# Designing a minibinder against an activator of HSP90 ATPase

A protein surface that mixes nonpolar and charged side chains poses a chemical problem: a partner must shield the greasy parts from water without stranding polar groups that need a hydrogen bond or a countercharge. Here that surface belongs to the activator of HSP90 ATPase from Psychromonas sp. Urea-02u-13, and the partner is a 70-residue minibinder.

Target sequence: MVSEVSQRISANRQLTSKERFLQKLSIKQSIVINAPAHAIYQALTRSEQIPLYFPIKLVISKWRVGESVEYKGEINGLPFTDYGVIEKLVPNVCYQYRYWSDNHGTQQCAESYVTICYQLQVVNHQVTRLLMTQDNLVSEEMLTVMDEIVWPQLLTALKNHVQANYLKSQITVAL

Starting binder: MKKFEFGFEDATFLQNIDEYIEKVEKEIEEVEKNLGSEKAKKELKRLKKLKKALKAYKEAWKELIEAKKK

Predicted starting complex, target first:
Amino acid sequence: MVSEVSQRISANRQLTSKERFLQKLSIKQSIVINAPAHAIYQALTRSEQIPLYFPIKLVISKWRVGESVEYKGEINGLPFTDYGVIEKLVPNVCYQYRYWSDNHGTQQCAESYVTICYQLQVVNHQVTRLLMTQDNLVSEEMLTVMDEIVWPQLLTALKNHVQANYLKSQITVAL
Amino acid sequence: MKKFEFGFEDATFLQNIDEYIEKVEKEIEEVEKNLGSEKAKKELKRLKKLKKALKAYKEAWKELIEAKKK
């Protein structure tokens, strides 16, 4: 009885070999943005800005560490929600959250959450390097698509938005 | 050289996935016309991997849609 229970517990904790390897897949990308870090941080952490550059219709958050952040949108008319928890909010330096999406084809549990981290490295007072990491991808195919197609376009859209928005704010101040 | 583009208003990778597959297939054809360098061979390998990933992603989405109908 005891040895059988120990064997069942050990077997229950065994993920499939593919699932175990996929939990370690990650993406790391950077982009240089011609704007100060505070402009980028605001674009990443203000609910009203995110839909202007990401394919997200609504962001719901109190923007506090440990509290929720929800990203809501549609794919071909089918609504989705990314259910997130904010892990880090370091002004002008770092925004990190973990999330699960009903669009990932996984069950919502601790092992299915994906971590996104944005880190800002000041190059000078008008230029910042953004480093993005995404961990715990579910498959090599998803990693390839996210790394080769999705993130380059998302980061370019973020860059274009931030640079345009910052330029507009500088014109207003000068007037 | 432009990358694949996701439109903000149309907002989904999966809405355009067949277009992305077609673009990658065309790029494969172009690279295959000029195989003669290690750079070209490396690019072909990358594009074939990307094509496989796009098709797998499309199939995973179809399975998700079918599961949601239940």

All structures and outcomes here come from computer prediction, with no laboratory measurement behind them. Each design is made from, and compared with, the best design so far. That is initially the starting binder, which has no reliably predicted position on the target.

## The binder's first and third helices

Design 1. What happens with Gln15Ala + Leu50Asp?

Result: The pair is predicted to diminish binding and is dropped. It removes an amide from helix 1 and puts a charge in place of a nonpolar side chain in helix 3. Neither this design nor its parent docks reliably, so contacts cannot explain the loss.

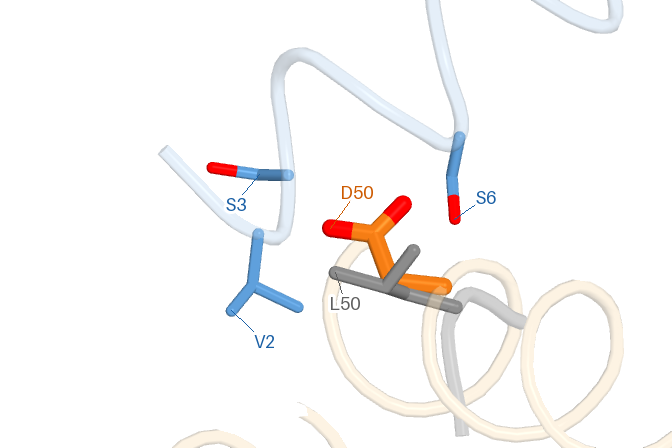
Leu50Asp near target Val2, Ser3 and Ser6, with the old binder laid onto the new pose; close-ups show the old side chain in gray, the new in orange and target residues in blue. In every panel, a dashed line is a polar contact in that particular model; the description keeps to bonds found in a majority of the models.

Design 2. How does Tyr57Ile + Trp61Tyr fare?

Result: Predicted affinity decreases, and the edits are discarded. Both shrink aromatic side chains in helix 3, but the placement remains too uncertain to say what that costs at the interface.

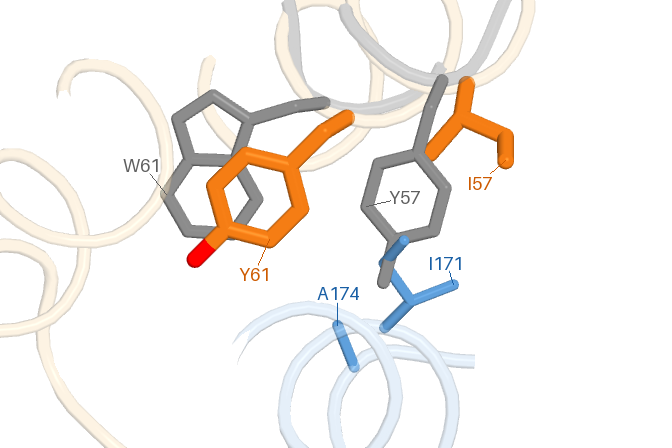
Tyr57Ile + Trp61Tyr near target Ile171 and Ala174, with the old binder laid onto the new pose.

Design 3. What is the effect of Phe13Trp + Ala53Leu?

Result: The edits are predicted to be tolerated, with little change, and are not kept. Adding bulk to helices 1 and 3 still gives no dependable pose, so this says little about the room available at either position.

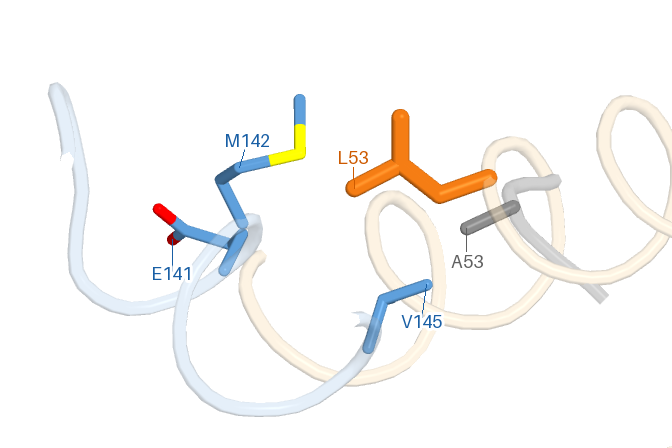
Ala53Leu near target Glu141, Met142 and Val145, with the old binder superposed on the new pose.

Design 4. What does Glu9Leu + Tyr57Trp do?

Result: It is predicted to boost binding and becomes the best design so far. A defined pose appears. Leu9, in helix 1, nestles against target Ile116, Met146, Trp151 and Leu154, a nonpolar cluster where glutamate would probably be costly to bury. Trp57, in helix 3, lies against target Glu141, Met142, Val145 and Met146 and hydrogen-bonds to the Glu141 backbone. Both suit their surroundings, and their contributions cannot be separated.

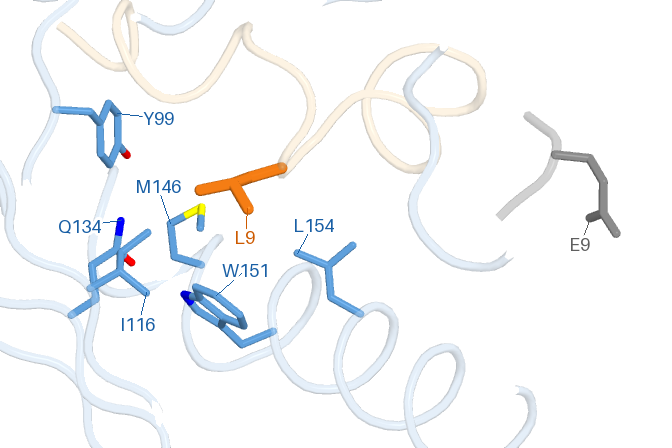
Glu9Leu with target Ile116, Met146, Trp151 and Leu154, the old binder laid onto the new pose.

Design 5. How does the interface respond to Thr12Val?

Result: Predicted affinity is essentially unchanged, and Thr12 stays. Both side chains at this helix 1 position rest on target Pro55, suggesting that the hydroxyl matters little. Elsewhere, binder Glu5 gains contact with target Val138, while Ala11 leaves target Pro55 and Trp57 loses its hydrogen bond.

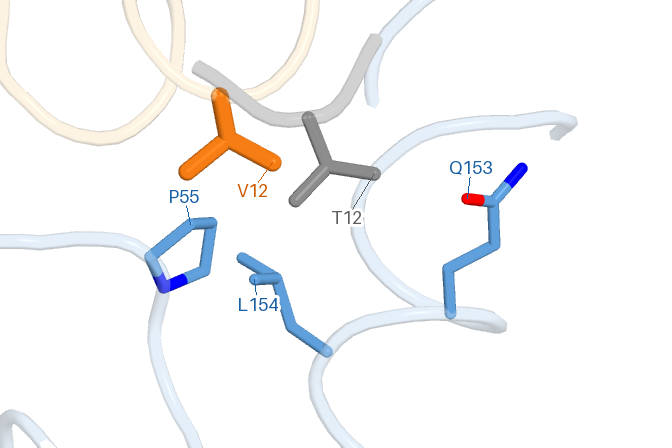
Thr12Val beside target Pro55, Gln153 and Leu154.

## Along the third helix

Design 6. What follows from Lys49Gly + Leu64Met?

Result: This is expected to be a weaker binder and is set aside. The pose changes. Binder Lys49 forms a salt bridge with target Glu140, whereas Gly49 only grazes Gly105. Position 64 moves from target Asn103 to Tyr53, Phe54 and Pro55. Losing the charge pair could matter, as could glycine's tendency to loosen a helix, but neither edit is tested alone.

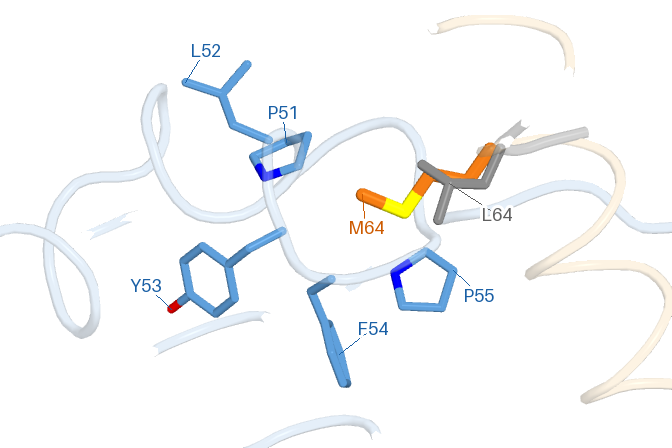
Leu64Met near target Tyr53, Phe54 and Pro55, with the old binder overlaid on the new pose.

Design 7. What about Leu50Ala + Lys68Tyr?

Result: Predicted affinity decreases sharply, the pose becomes unreliable, and neither edit is kept. In the parent, binder Leu50 contacts target Thr144 and Ile149, and Lys68 lies against target Leu78. Alanine is probably too short to replace that leucine, although the tyrosine may also contribute.

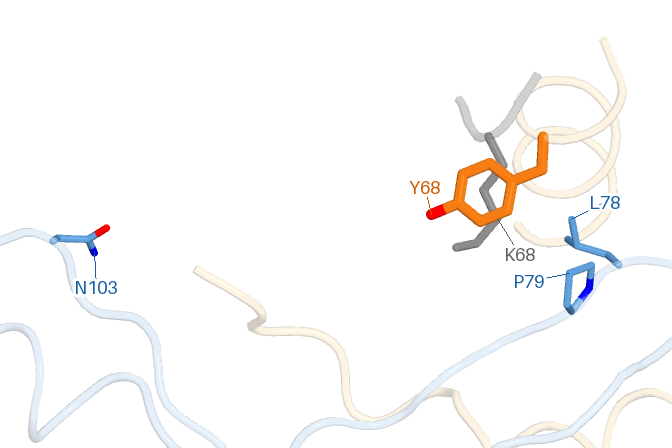
Lys68Tyr with target Leu78, Pro79 and Asn103.

## The N-terminal loop and the two contacting helices

Design 8. How does Met1Tyr + Lys49Ile compare?

Result: The pair is predicted to be highly damaging and is dropped. No trustworthy pose remains. Binder Met1, at the tip of the loop, has no consistent target contact to lose, while isoleucine cannot reproduce Lys49's salt bridge to target Glu140. That makes position 49 a plausible cause, though not an isolated one.

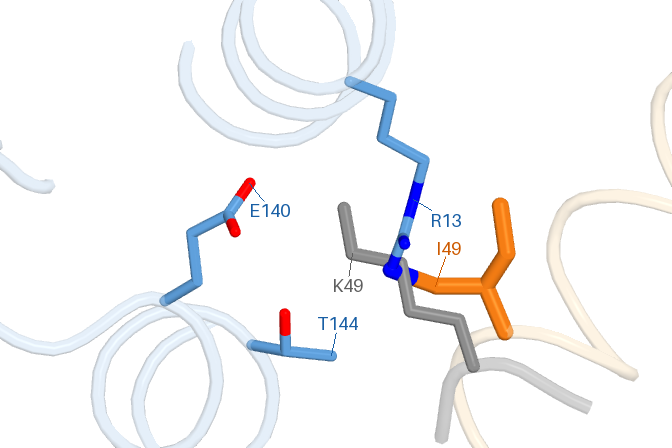
Lys49Ile with target Arg13, Glu140 and Thr144.

Design 9. What comes of Lys3Gln + Phe13Leu?

Result: Predicted affinity increases greatly, and both edits are carried forward. In the loop, Lys3 only brushes target His104 and Gly105, whereas Gln3 settles against Val138. In helix 1, Leu13 keeps phenylalanine's contacts with target Val145 and Val150 but gives up Ile149. Binder Gln15 also gains a hydrogen bond to the target Asn76 backbone, and Leu50 reaches target Val145. The smaller leucine may let the helices seat better, but the gain belongs to the pair.

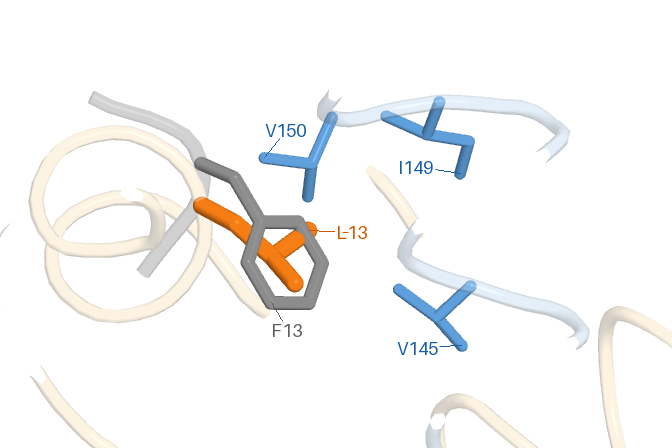
Phe13Leu against target Val145, Ile149 and Val150.

Design 10. What happens with Leu14Lys + Leu64Phe?

Result: A much weaker binder is expected, and the edits are discarded. Leu14, in helix 1, covers target Ile75; charged Lys14 finds no lasting contact. The pose changes, taking position 64 from target Asn103 to Tyr53, Phe54 and Pro55, as in design 6. Both replacements of Leu64 thus accompany a rearrangement, though each comes with another edit.

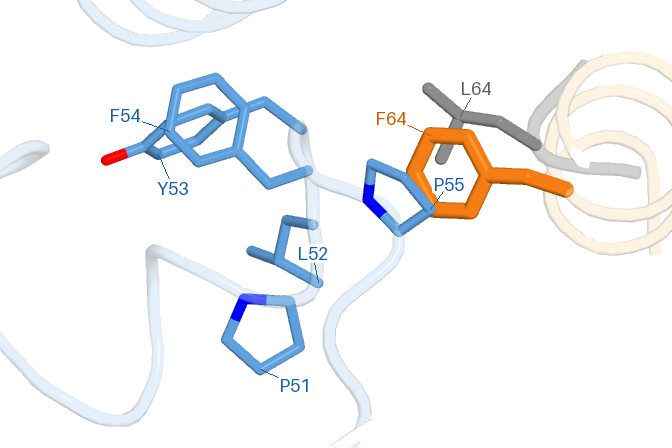
Leu64Phe near target Tyr53, Phe54 and Pro55, with the old binder laid onto the new pose.

Design 11. What is the effect of Arg46Leu + Lys68Arg?

Result: These helix 3 edits are predicted to diminish binding severely and are not retained. The pose is no longer dependable. In the parent, Arg46 lies against target Glu148 and forms a salt bridge that leucine cannot make, while Lys68 hydrogen-bonds to target Asn103. Removing the salt bridge is the more drastic chemical change, but arginine's different shape at 68 could matter too.

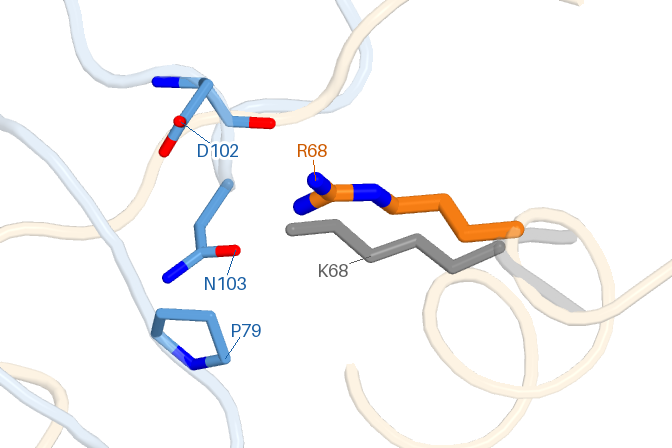
Lys68Arg near target Pro79, Asp102 and Asn103, with the variant laid onto the earlier design's pose.

Design 12. How does Glu5Arg + Ala53Leu fare?

Result: Predicted affinity decreases steeply, so both edits are dropped. In the loop, Glu5 contacts target His104, Val114 and Met142; Arg5 contacts only Val138. In helix 3, Leu53 keeps alanine's contact with target Glu141 but loses Thr144. Binder Thr12 gains target Leu154, yet Phe4 leaves target Glu141, Ala11 leaves Pro55, and Gln15 loses its hydrogen bond. The larger side chains may disturb a close fit that design 3, lacking a settled pose, could not reveal.

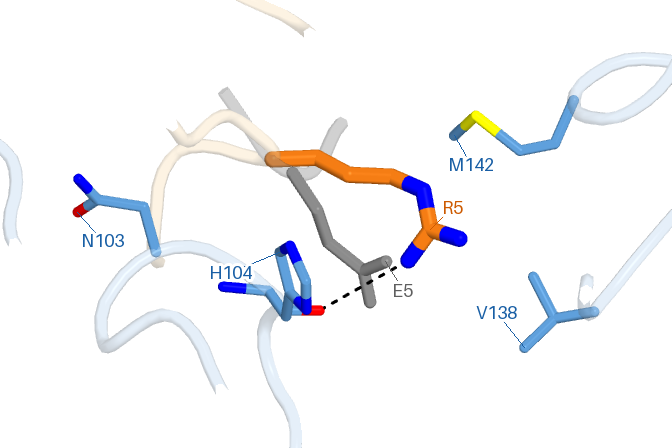
Glu5Arg among target Asn103, His104, Val138 and Met142, with the old binder superposed on the new pose.

Design 13. What does Lys49Arg + Lys68Glu do?

Result: It is predicted to be very damaging and is set aside. In this parent, Lys49 only skims target Glu140 and Thr144, and Arg49 skims just Thr144. Glu68 trades lysine's hydrogen bond to target Asn103 for contact with Leu78. The pose shifts: binder Phe6 and Thr12 gain target Phe80 and Leu154, respectively, while Phe4 leaves Glu141 and Glu5 leaves His104 and Met142. The charge reversal at 68 may drive this, but it is not isolated.

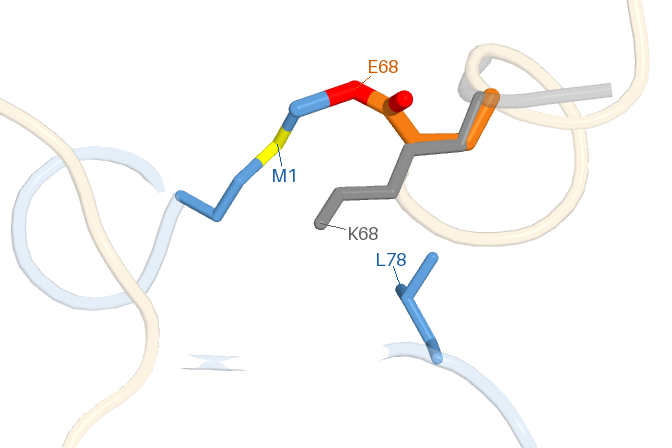
Lys68Glu near target Met1 and Leu78, with the old binder overlaid on the new pose.

Design 14. What follows from Phe8Pro?

Result: This single edit is predicted to be advantageous and is carried forward. Phe8 contacts target Phe54, Ile56, Tyr71, Phe80 and Asp82, with a backbone hydrogen bond to Asp82. Pro8 gives up that bond, Phe54 and Tyr71, and adds Gly73.

Its binder neighbors adjust. Phe4 gains target Met142, Glu5 leaves His104, Phe6 gains Phe80 but loses a backbone hydrogen bond to Ser101, and Leu9 exchanges Met146 for Phe54. The contacts alone do not explain the gain. Proline is often comfortable in a helix's first turn, so it may steady the start of helix 1 while fitting compactly against the target's strands.

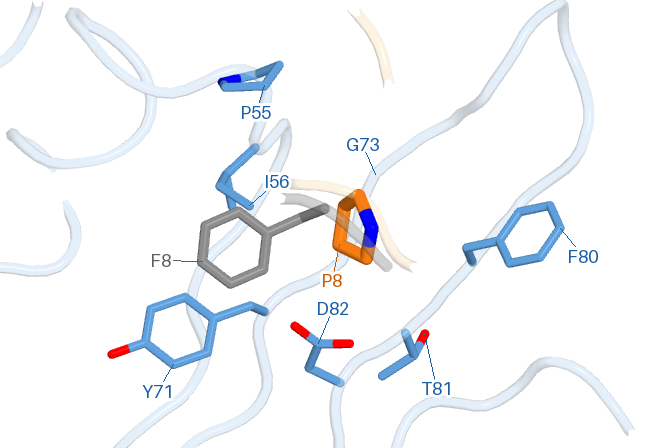
Phe8Pro with target Ile56, Tyr71, Gly73, Phe80 and Asp82.

Design 15. How does Glu5Asn + Gln15Glu compare?

Result: It is expected to be a stronger binder, and both edits are kept. In the loop, Asn5 retains target Val138 and exchanges Met142 for His104. In helix 1, Glu15 preserves the contact and hydrogen bond with target Asn76 and adds Ile75. Binder Gln3 regains target Val138, while Phe6 leaves Phe80 and Pro8 leaves Asp82. A short, neutral side chain may suit the partly nonpolar surroundings of position 5, but either edit could supply the gain.

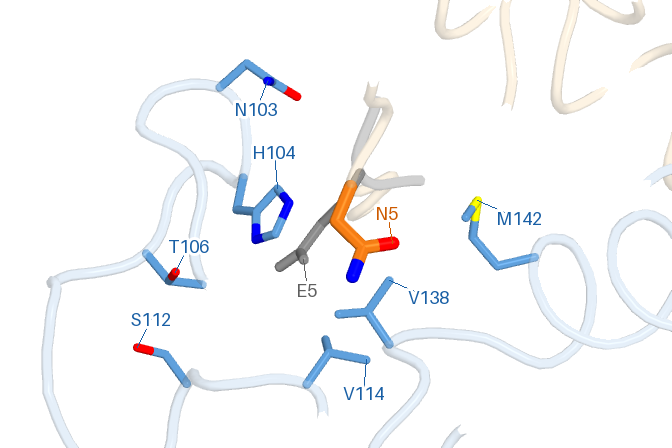
Glu5Asn with target Asn103, His104, Val138 and Met142.

## The whole interface

Design 15 is the best overall, with a confidently modelled interface and far higher predicted affinity than the start. It carries Lys3Gln + Glu5Asn + Phe8Pro + Glu9Leu + Phe13Leu + Gln15Glu + Tyr57Trp.

Final binder: MKQFNFGPLDATLLENIDEYIEKVEKEIEEVEKNLGSEKAKKELKRLKKLKKALKAWKEAWKELIEAKKK

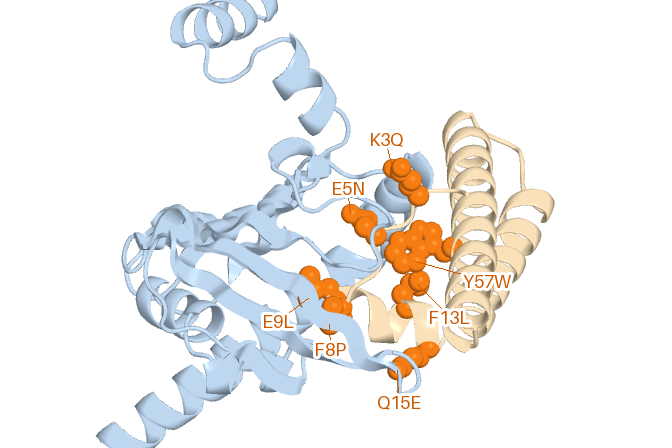
The final complex, with the target in pale blue, the binder in pale orange and side chains that differ from the start as orange spheres.

The predictions favor a nonpolar center. Binder Leu9 sits against target Phe54, Ile56, Trp151 and Leu154. Leu13, Leu50, Leu54 and Trp57 cover the target helix around Val145, with Trp57 also hydrogen-bonding to the Glu141 backbone. Compact Pro8, along with Leu14, Trp61, Leu64 and Ile65, covers the strands around target Ile75, Leu78 and Phe80.

Around that center, they favor polar partners: binder Arg46 for target Glu148, Glu15 for the Asn76 backbone, Tyr20 for Gln153, and the Phe6 backbone for Asn103. Neutral Gln3 and Asn5 suit the surface by target Val138, and small Ala53 fits beside Glu141 and Thr144.

They disfavor designs that put a charge at binder position 14, shorten Leu50, combine bulkier residues at 5 and 53, or replace Arg46, Lys49, Leu64 or Lys68. These cautions all come from paired edits, so each is provisional. Only Pro8 earns a predicted gain on its own, showing that a smaller side chain can serve this target better than a larger one.